# Fitting a minibinder to a flatworm FAT domain protein

A phenylalanine sits in the middle of the binding site on this FAT domain-containing protein from Macrostomum lignano. Its ring belongs to a largely hydrophobic stripe along one helix, bordered by charged side chains.

Target sequence: MSCNQLELDNDCRSHSLPSGVWADALIQLEVTNRMPYNSLLAWYRRALSCCPYSVRLWCQLADCQLRRGAPWPAVRDTLDAALNSGLHSESDLALLDAKLRFCAAVYFYRNLLETKRH

Starting minibinder, 85 residues: DLYYILDMIEEIREFLRGLAKASKKKASSEEAELAAKAFESIFEYLRMLKKIVKKSGSSSPAIEDILDELYNIAKELQEESEASA

Folding the sequences together gives this model.
Amino acid sequence: MSCNQLELDNDCRSHSLPSGVWADALIQLEVTNRMPYNSLLAWYRRALSCCPYSVRLWCQLADCQLRRGAPWPAVRDTLDAALNSGLHSESDLALLDAKLRFCAAVYFYRNLLETKRH
Amino acid sequence: DLYYILDMIEEIREFLRGLAKASKKKASSEEAELAAKAFESIFEYLRMLKKIVKKSGSSSPAIEDILDELYNIAKELQEESEASA
């Protein structure tokens, strides 16, 4: 799946892009263009403004933060915001909660290993 | 659209790879406790992912097979980690 930056730029004017198009484009911007973290966060905020109920986009942002080494509170706040975004599906809420607990385990385990290695 | 589940599967694989690397060393009781909590969170996360895949109309048996495989890998690694502690 690919969506180049020109296609994203052309479609941003409508504010009606489907969440899947946003999600694909943002992954490509991260991977192929090596976009700076703060710029990538700004794009995610715009995407989520347009598609606040997209479980995929919220999870993708949290994963991006994990990959880029963001501190635990940033990832926690993202997933808390997702849980409060108005998602209505019981299964989606359960997935987000499970992801939050998984991300916490990742951060605490990695922090312990780093502390002991020093 | 279930393709985003594949991204989450890859995040779990990456973490399991790190756990496997760390578990080859003798673990302190604190490390063993955090690893146990990490495995618990992985099993719950995989259970939720499988529920979502099944609820989507079960037209994705390949994704269900991948989730089952990942569960088995995590379980085997959990057992190896306990044996090395």

The binder began with two helices laid along that stripe, from target L95 past the central F102 to Y109 and L112. At each step, a script edited the best binder so far, called the working design. All structures and binding outcomes here were predicted rather than measured.

## 1. E11->F

With E11->F adopted, the target was predicted to be held far more weakly. On the binder's first helix, E11 had formed a salt bridge with target R67 while lying against the like-charged D63. A bulky, uncharged ring may have suited this polar spot poorly, though the variant had no reliable pose to inspect.

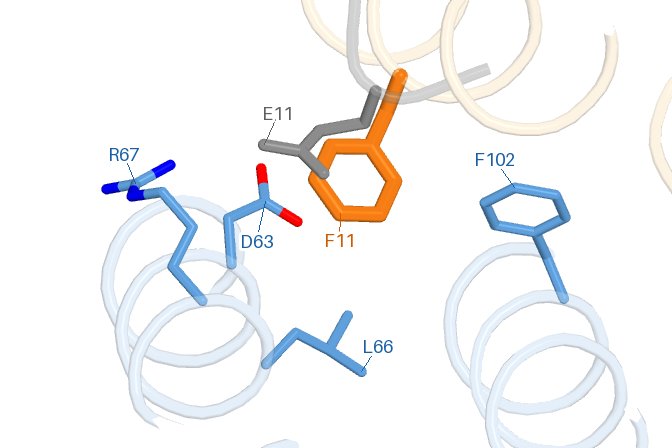
E11->F beside target D63, L66, R67 and F102, with the old side chain gray, the new one orange and target residues blue. In every panel, a dashed line is a polar contact in that particular model; the text goes by what most predictions agree on, which may be fewer bonds.

## 2. M8->Q, A38->V, S41->T

When M8->Q, A38->V and S41->T went into the binder, predicted affinity fell. Position 8 traded packing against target C59 and L95 for hydrogen bonds to D63 and K99. On the second helix, V38 and T41 settled against target A105, but binder Y45 lost its contact with L95 and its hydrogen bond to K99. The lost packing may have outweighed the gains.

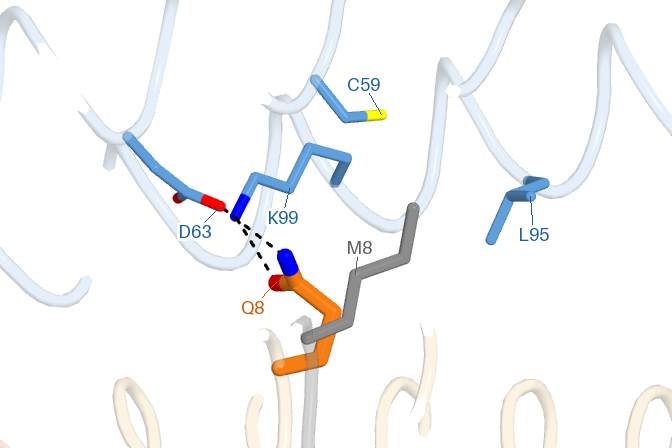
M8->Q among target C59, D63, L95 and K99.

## 3. F15->M, A35->L, I42->V

F15->M, A35->L and I42->V were tried; binding dropped steeply, per the model. Binder F15 and I42 had both pressed against target F102, while A35 only grazed Y109. No dependable complex emerged, perhaps because two supports for the central ring changed at once.

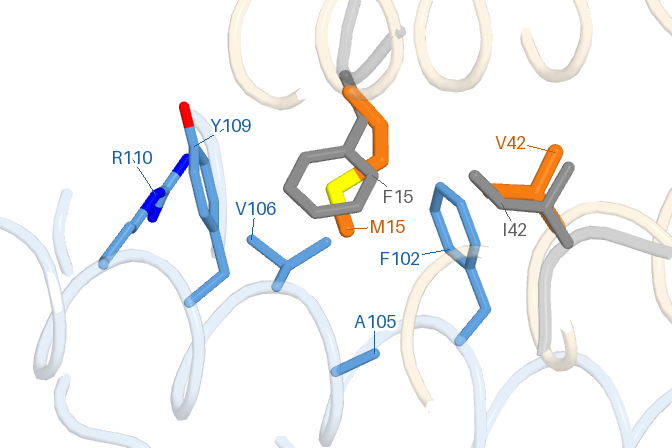
F15->M and I42->V around target F102, V106 and Y109.

## 4. E31->M, S41->D, I52->V

If made, E31->M, S41->D and I52->V would probably have compromised binding badly. Binder E31 had rested on target L112 and K116, and I52 on L95. The new pose was uncertain, but placing charged D41 near target F102 and A105 was one possible cost.

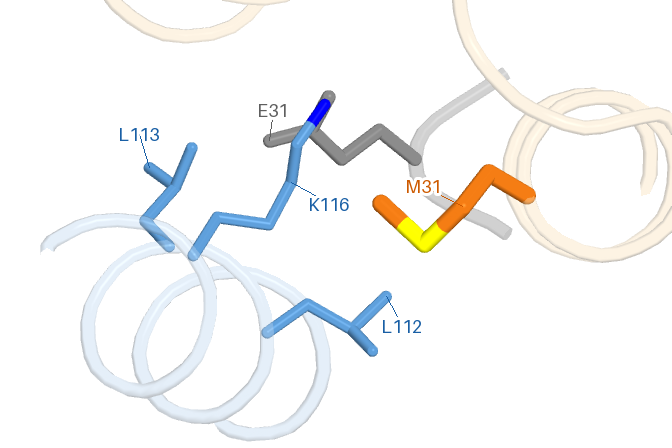
E31->M near target L112, L113 and K116.

## 5. S28->R, E30->T, E44->D

The variant with S28->R, E30->T and E44->D likely engaged the target much less well. Binder D44 kept the salt bridge to target R101, but neither T30 nor the loop residue R28 made a lasting contact. Binder L34 also came away from target Y109 and L112, and L49 from L95, suggesting a looser fit at both ends of the stripe.

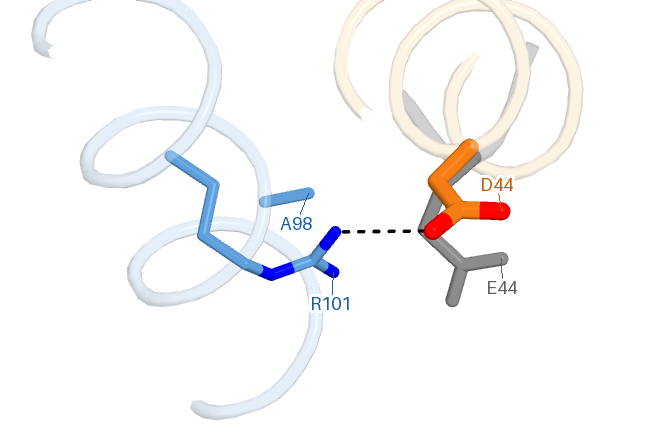
E44->D beside target A98 and R101.

## 6. E11->N, Y45->F, M48->F

Here E11->N, Y45->F and M48->F were examined. Computed binding was greatly diminished. The edits removed the charge paired with target R67 and the hydroxyl bonded to K99, and added a rigid ring where methionine had met A94, L95 and A98. The pose was unreliable, and no single edit could be blamed.

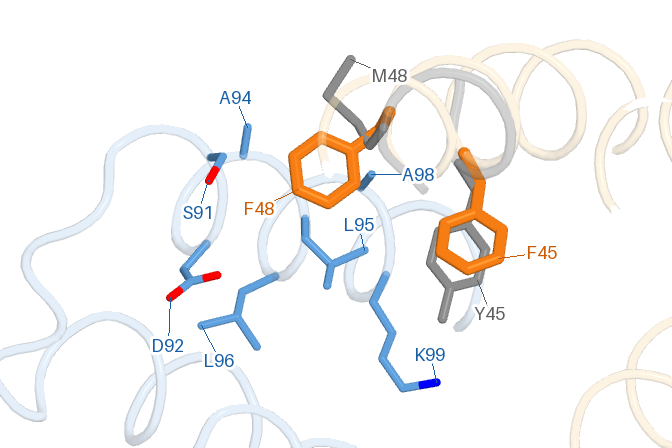
Y45->F and M48->F, overlaid on the earlier pose, near target A94, L95, A98 and K99.

## 7. E11->K, L19->F, Y45->D

With E11->K, L19->F and Y45->D adopted, a far weaker hold was expected. Binder L19 had leaned on target Y109, and Y45 had spanned L95, A98, K99 and F102. Replacing that broad ring with a short acid plausibly hurt, as might putting lysine near target R67, but no trustworthy pose showed it.

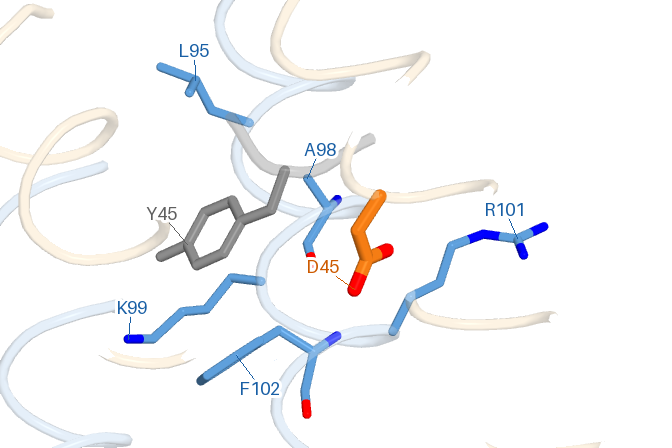
Y45->D facing target L95, A98, K99 and F102.

## 8. A38->V, M48->A, I52->V

When A38->V, M48->A and I52->V went in, predicted affinity rose. Binder V38 nestled against target A105 and Y109, where alanine had only brushed A105. The smaller A48 kept target L95 while releasing A94 and A98, and V52 reached both S91 and L95. Binder E11 switched its salt bridge from target R67 to K99 and met F102, as binder I12 eased off that ring.

Adding bulk at one point and trimming it farther along may have seated the second helix better. All three edits entered the working design, with none individually proven responsible.

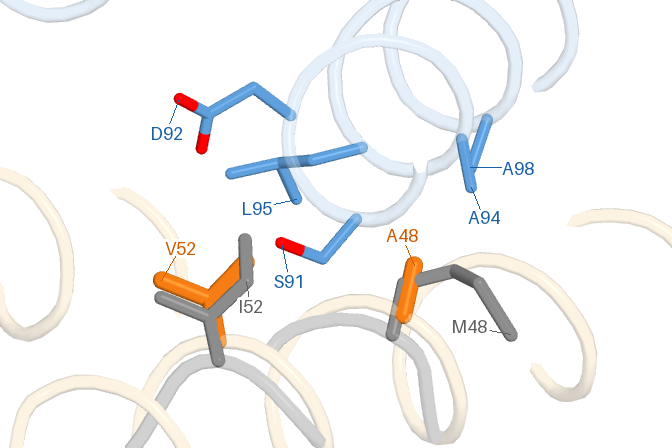
M48->A and I52->V near target S91, A94, L95 and A98.

## 9. Y4->F, E31->Q, K51->R

Y4->F, E31->Q and K51->R were tried; modelled binding dropped. Binder F4 still lay against target R56, but Q31 lost the salt bridge to K116, and R51 left S91 and merely skimmed A94. These losses at the edges may have added up.

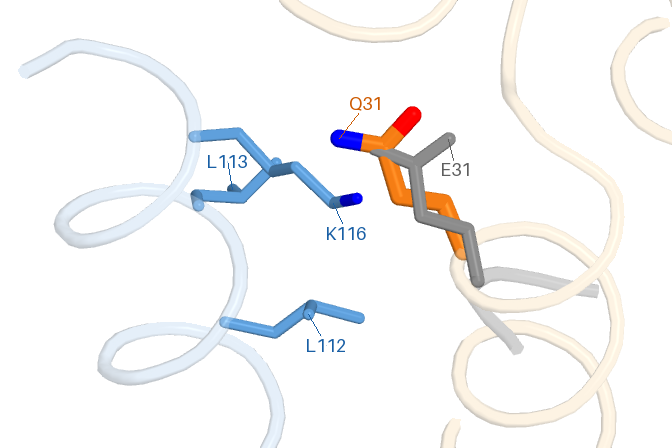
E31->Q beside target L112, L113 and K116.

## 10. E30->R

If made, E30->R would probably have left binding about the same. Both side chains rested on target L112, suggesting that charge mattered little to this contact. The working design kept E30.

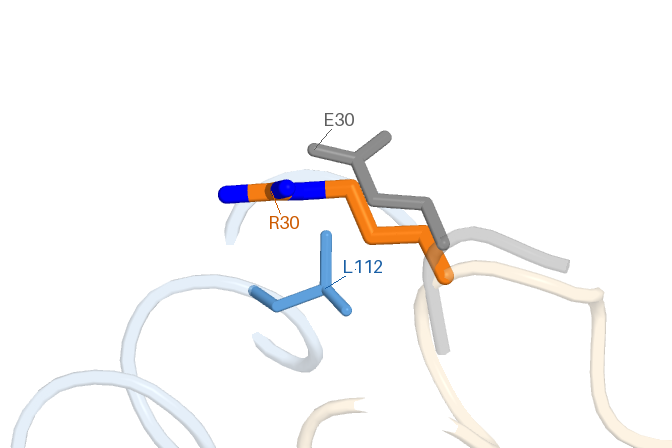
E30->R next to target L112.

## 11. E11->I, F15->L, L34->I

Engagement by the E11->I, F15->L and L34->I variant likely faded. Binder I11 touched target D63, L66 and F102 but could not pair with K99. L15 retained only target F102, whereas phenylalanine had also reached V106, Y109 and R110. New contacts, including binder I34 with target F108, apparently did not compensate.

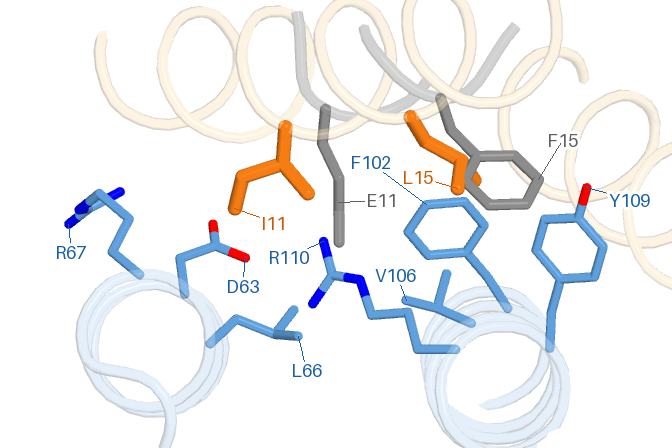
E11->I and F15->L among target D63, L66, F102, V106 and Y109.

## 12. S28->D, A48->L, K55->N

Next, S28->D, A48->L and K55->N were examined. Predicted binding was sharply reduced, even though binder D28 gained a salt bridge to target K116. Position 48 moved from target L95 to A94, binder V52 lost S91, and E11 swung back from K99 to R67. This partly reversed step 8, hinting that renewed bulk at 48 disturbed the fit.

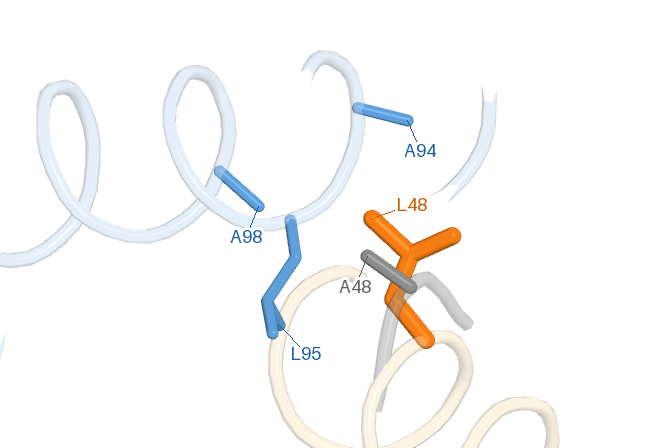
A48->L near target A94, L95 and A98.

## 13. I12->D, F15->Q, K37->M

With I12->D, F15->Q and K37->M adopted, the computed grip was far weaker. Binder D12 took over target K99 from E11, but sat near the like-charged D63. Q15 hydrogen-bonded to target R110 while abandoning F102, V106 and Y109. Polar links seemed a poor substitute for covering that hydrophobic surface.

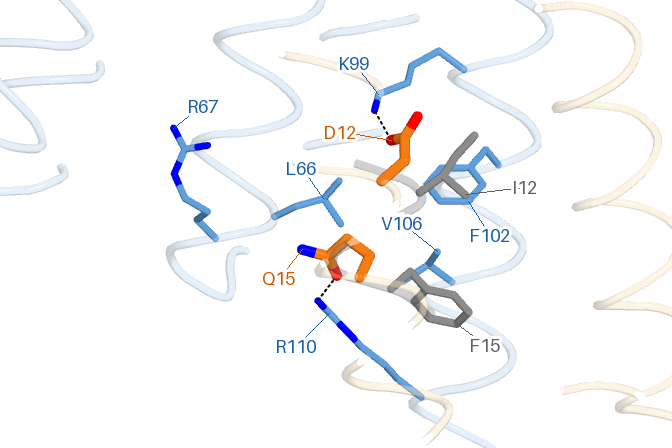
F15->Q and I12->D near target K99, F102, V106 and R110, with the old binder overlaid on the new pose.

## 14. Y45->W

When Y45->W went into the binder, predicted affinity plunged. Tyrosine had fitted among target L95, A98, K99 and F102, and this edit alone left no convincing pose. Tryptophan's double ring was probably too large or awkwardly shaped for the space.

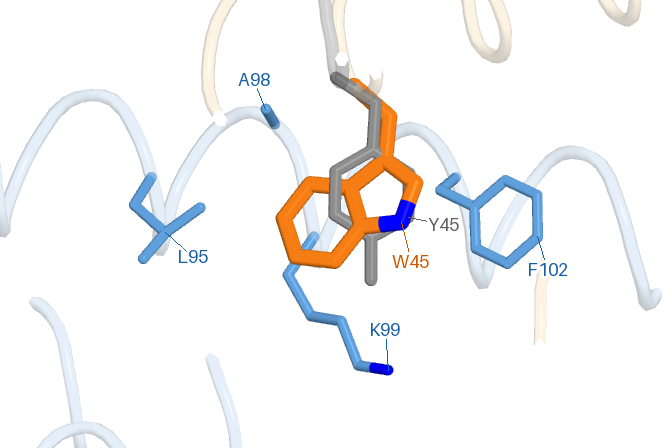
Y45->W among target L95, A98, K99 and F102.

## 15. E31->L

E31->L was tried; binding held roughly steady, per the model. Leucine kept target L112 but gave up K116, so that salt bridge looked dispensable and was unlikely to explain step 9 alone. The working design retained E31.

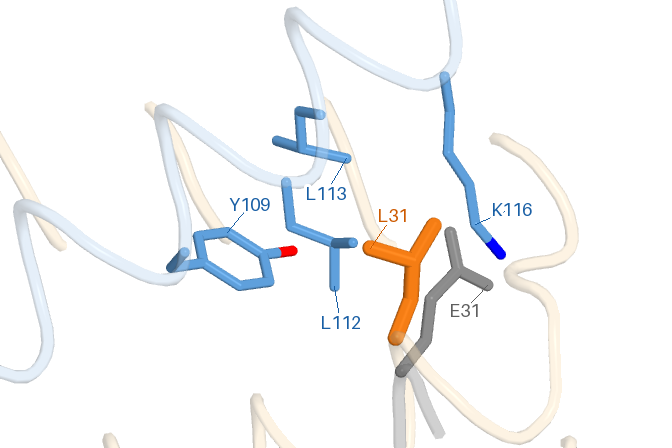
E31->L near target Y109, L112, L113 and K116.

## 16. Y4->E, A35->T, K37->I

If made, Y4->E, A35->T and K37->I would probably have impaired binding severely. Yet binder E4 still met target R56, and T35 still grazed Y109. Position 37 lost a faint touch on target A105 and binder E30 left L112, changes too modest to explain the drop.

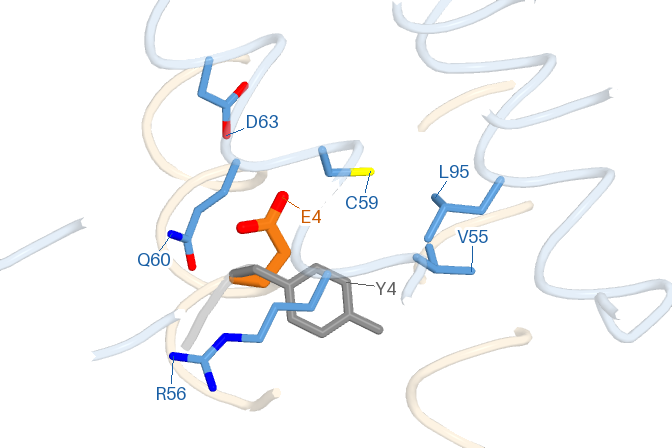
Y4->E beside target V55, R56 and C59.

## 17. Y4->W, L49->N, K51->L

The variant carrying Y4->W, L49->N and K51->L likely lost much of its engagement. The original residues had contacted target R56, L95 and S91, respectively. Polar asparagine beside L95 was a plausible liability, although the variant could not be placed with confidence.

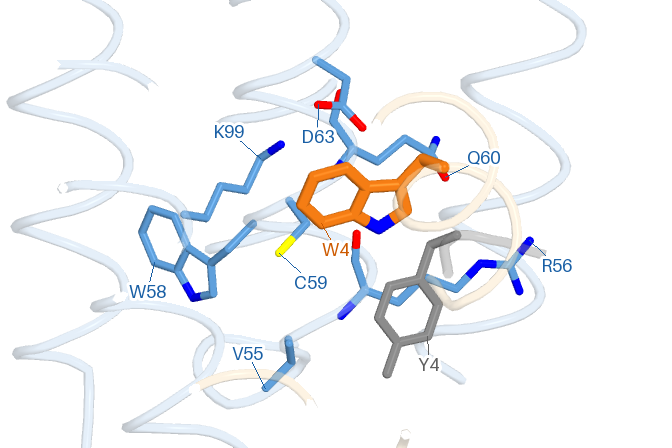
Y4->W, overlaid on the earlier pose, near target V55, R56 and C59.

## 18. S28->N

Here S28->N was examined. Predicted binding was essentially unaffected. This binder loop position went from no stable contact to just brushing target K116, presumably too little to matter, and the edit was not kept.

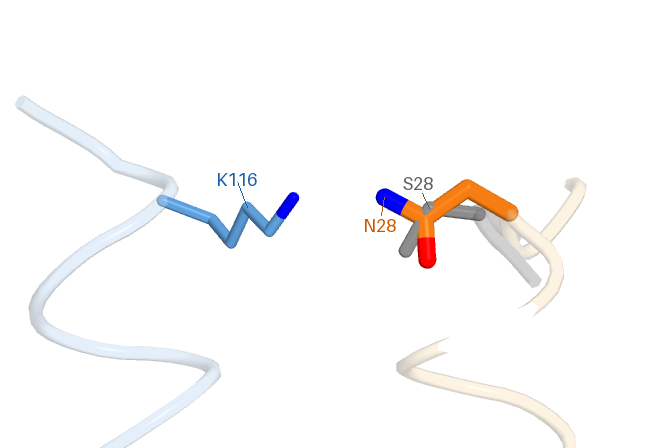
S28->N near target K116.

## 19. L19->W

With L19->W adopted, the target was predicted to be held more tightly. Like leucine, tryptophan lay against target Y109, probably offering it a broader surface. Binder A35 also closed onto Y109, while Y3 gained target R56 and Y4 gained V55. Binder Y45 lost its hydrogen bond to target K99, suggesting that bond was not essential. The edit was kept.

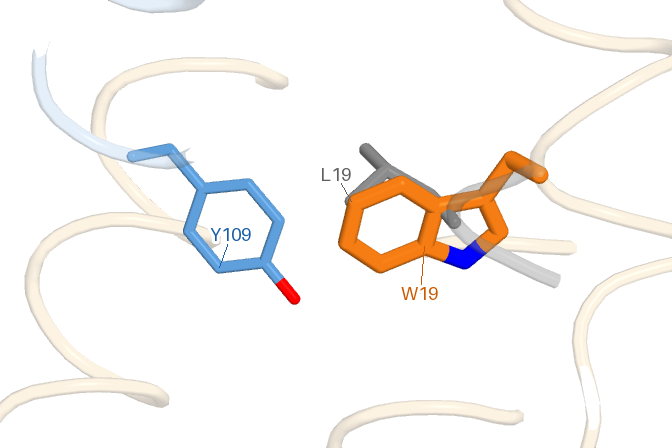
L19->W against target Y109.

## What this target wants

The best design combined L19->W, A38->V, M48->A and I52->V. It was predicted to bind far better than the starting design, with a confidently modelled interface.

Final sequence: DLYYILDMIEEIREFLRGWAKASKKKASSEEAELAAKVFESIFEYLRALKKVVKKSGSSSPAIEDILDELYNIAKELQEESEASA

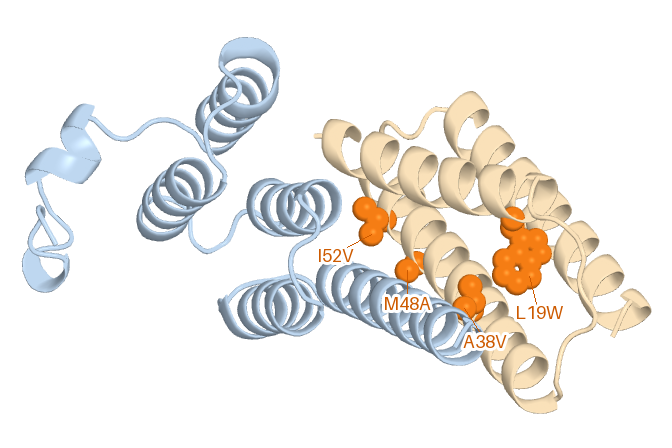
The final complex, with the target pale blue, the binder pale orange and side chains that differ from the start as orange spheres.

The predictions favored hydrophobic cover shaped to the stripe. Binder F15, I42 and Y45 surrounded target F102, while a large aromatic at 19 joined L34, A35 and V38 around target Y109. Near target L95, the favored combination was binder M8 and L49 with compact side chains at 48 and 52. Glutamate at binder position 11 supplied a salt bridge to target K99, and every variant replacing it fared worse.

Binder positions 28, 30 and 31 tolerated the single edits tried, without predicted benefit. The predictions argued against phenylalanine at 11 and tryptophan at 45. Less directly, because those edits came in groups, they also argued against losing the ring at 15, putting bulk at 48, or trading hydrophobic packing for polar side chains at 8, 12, 45 and 49.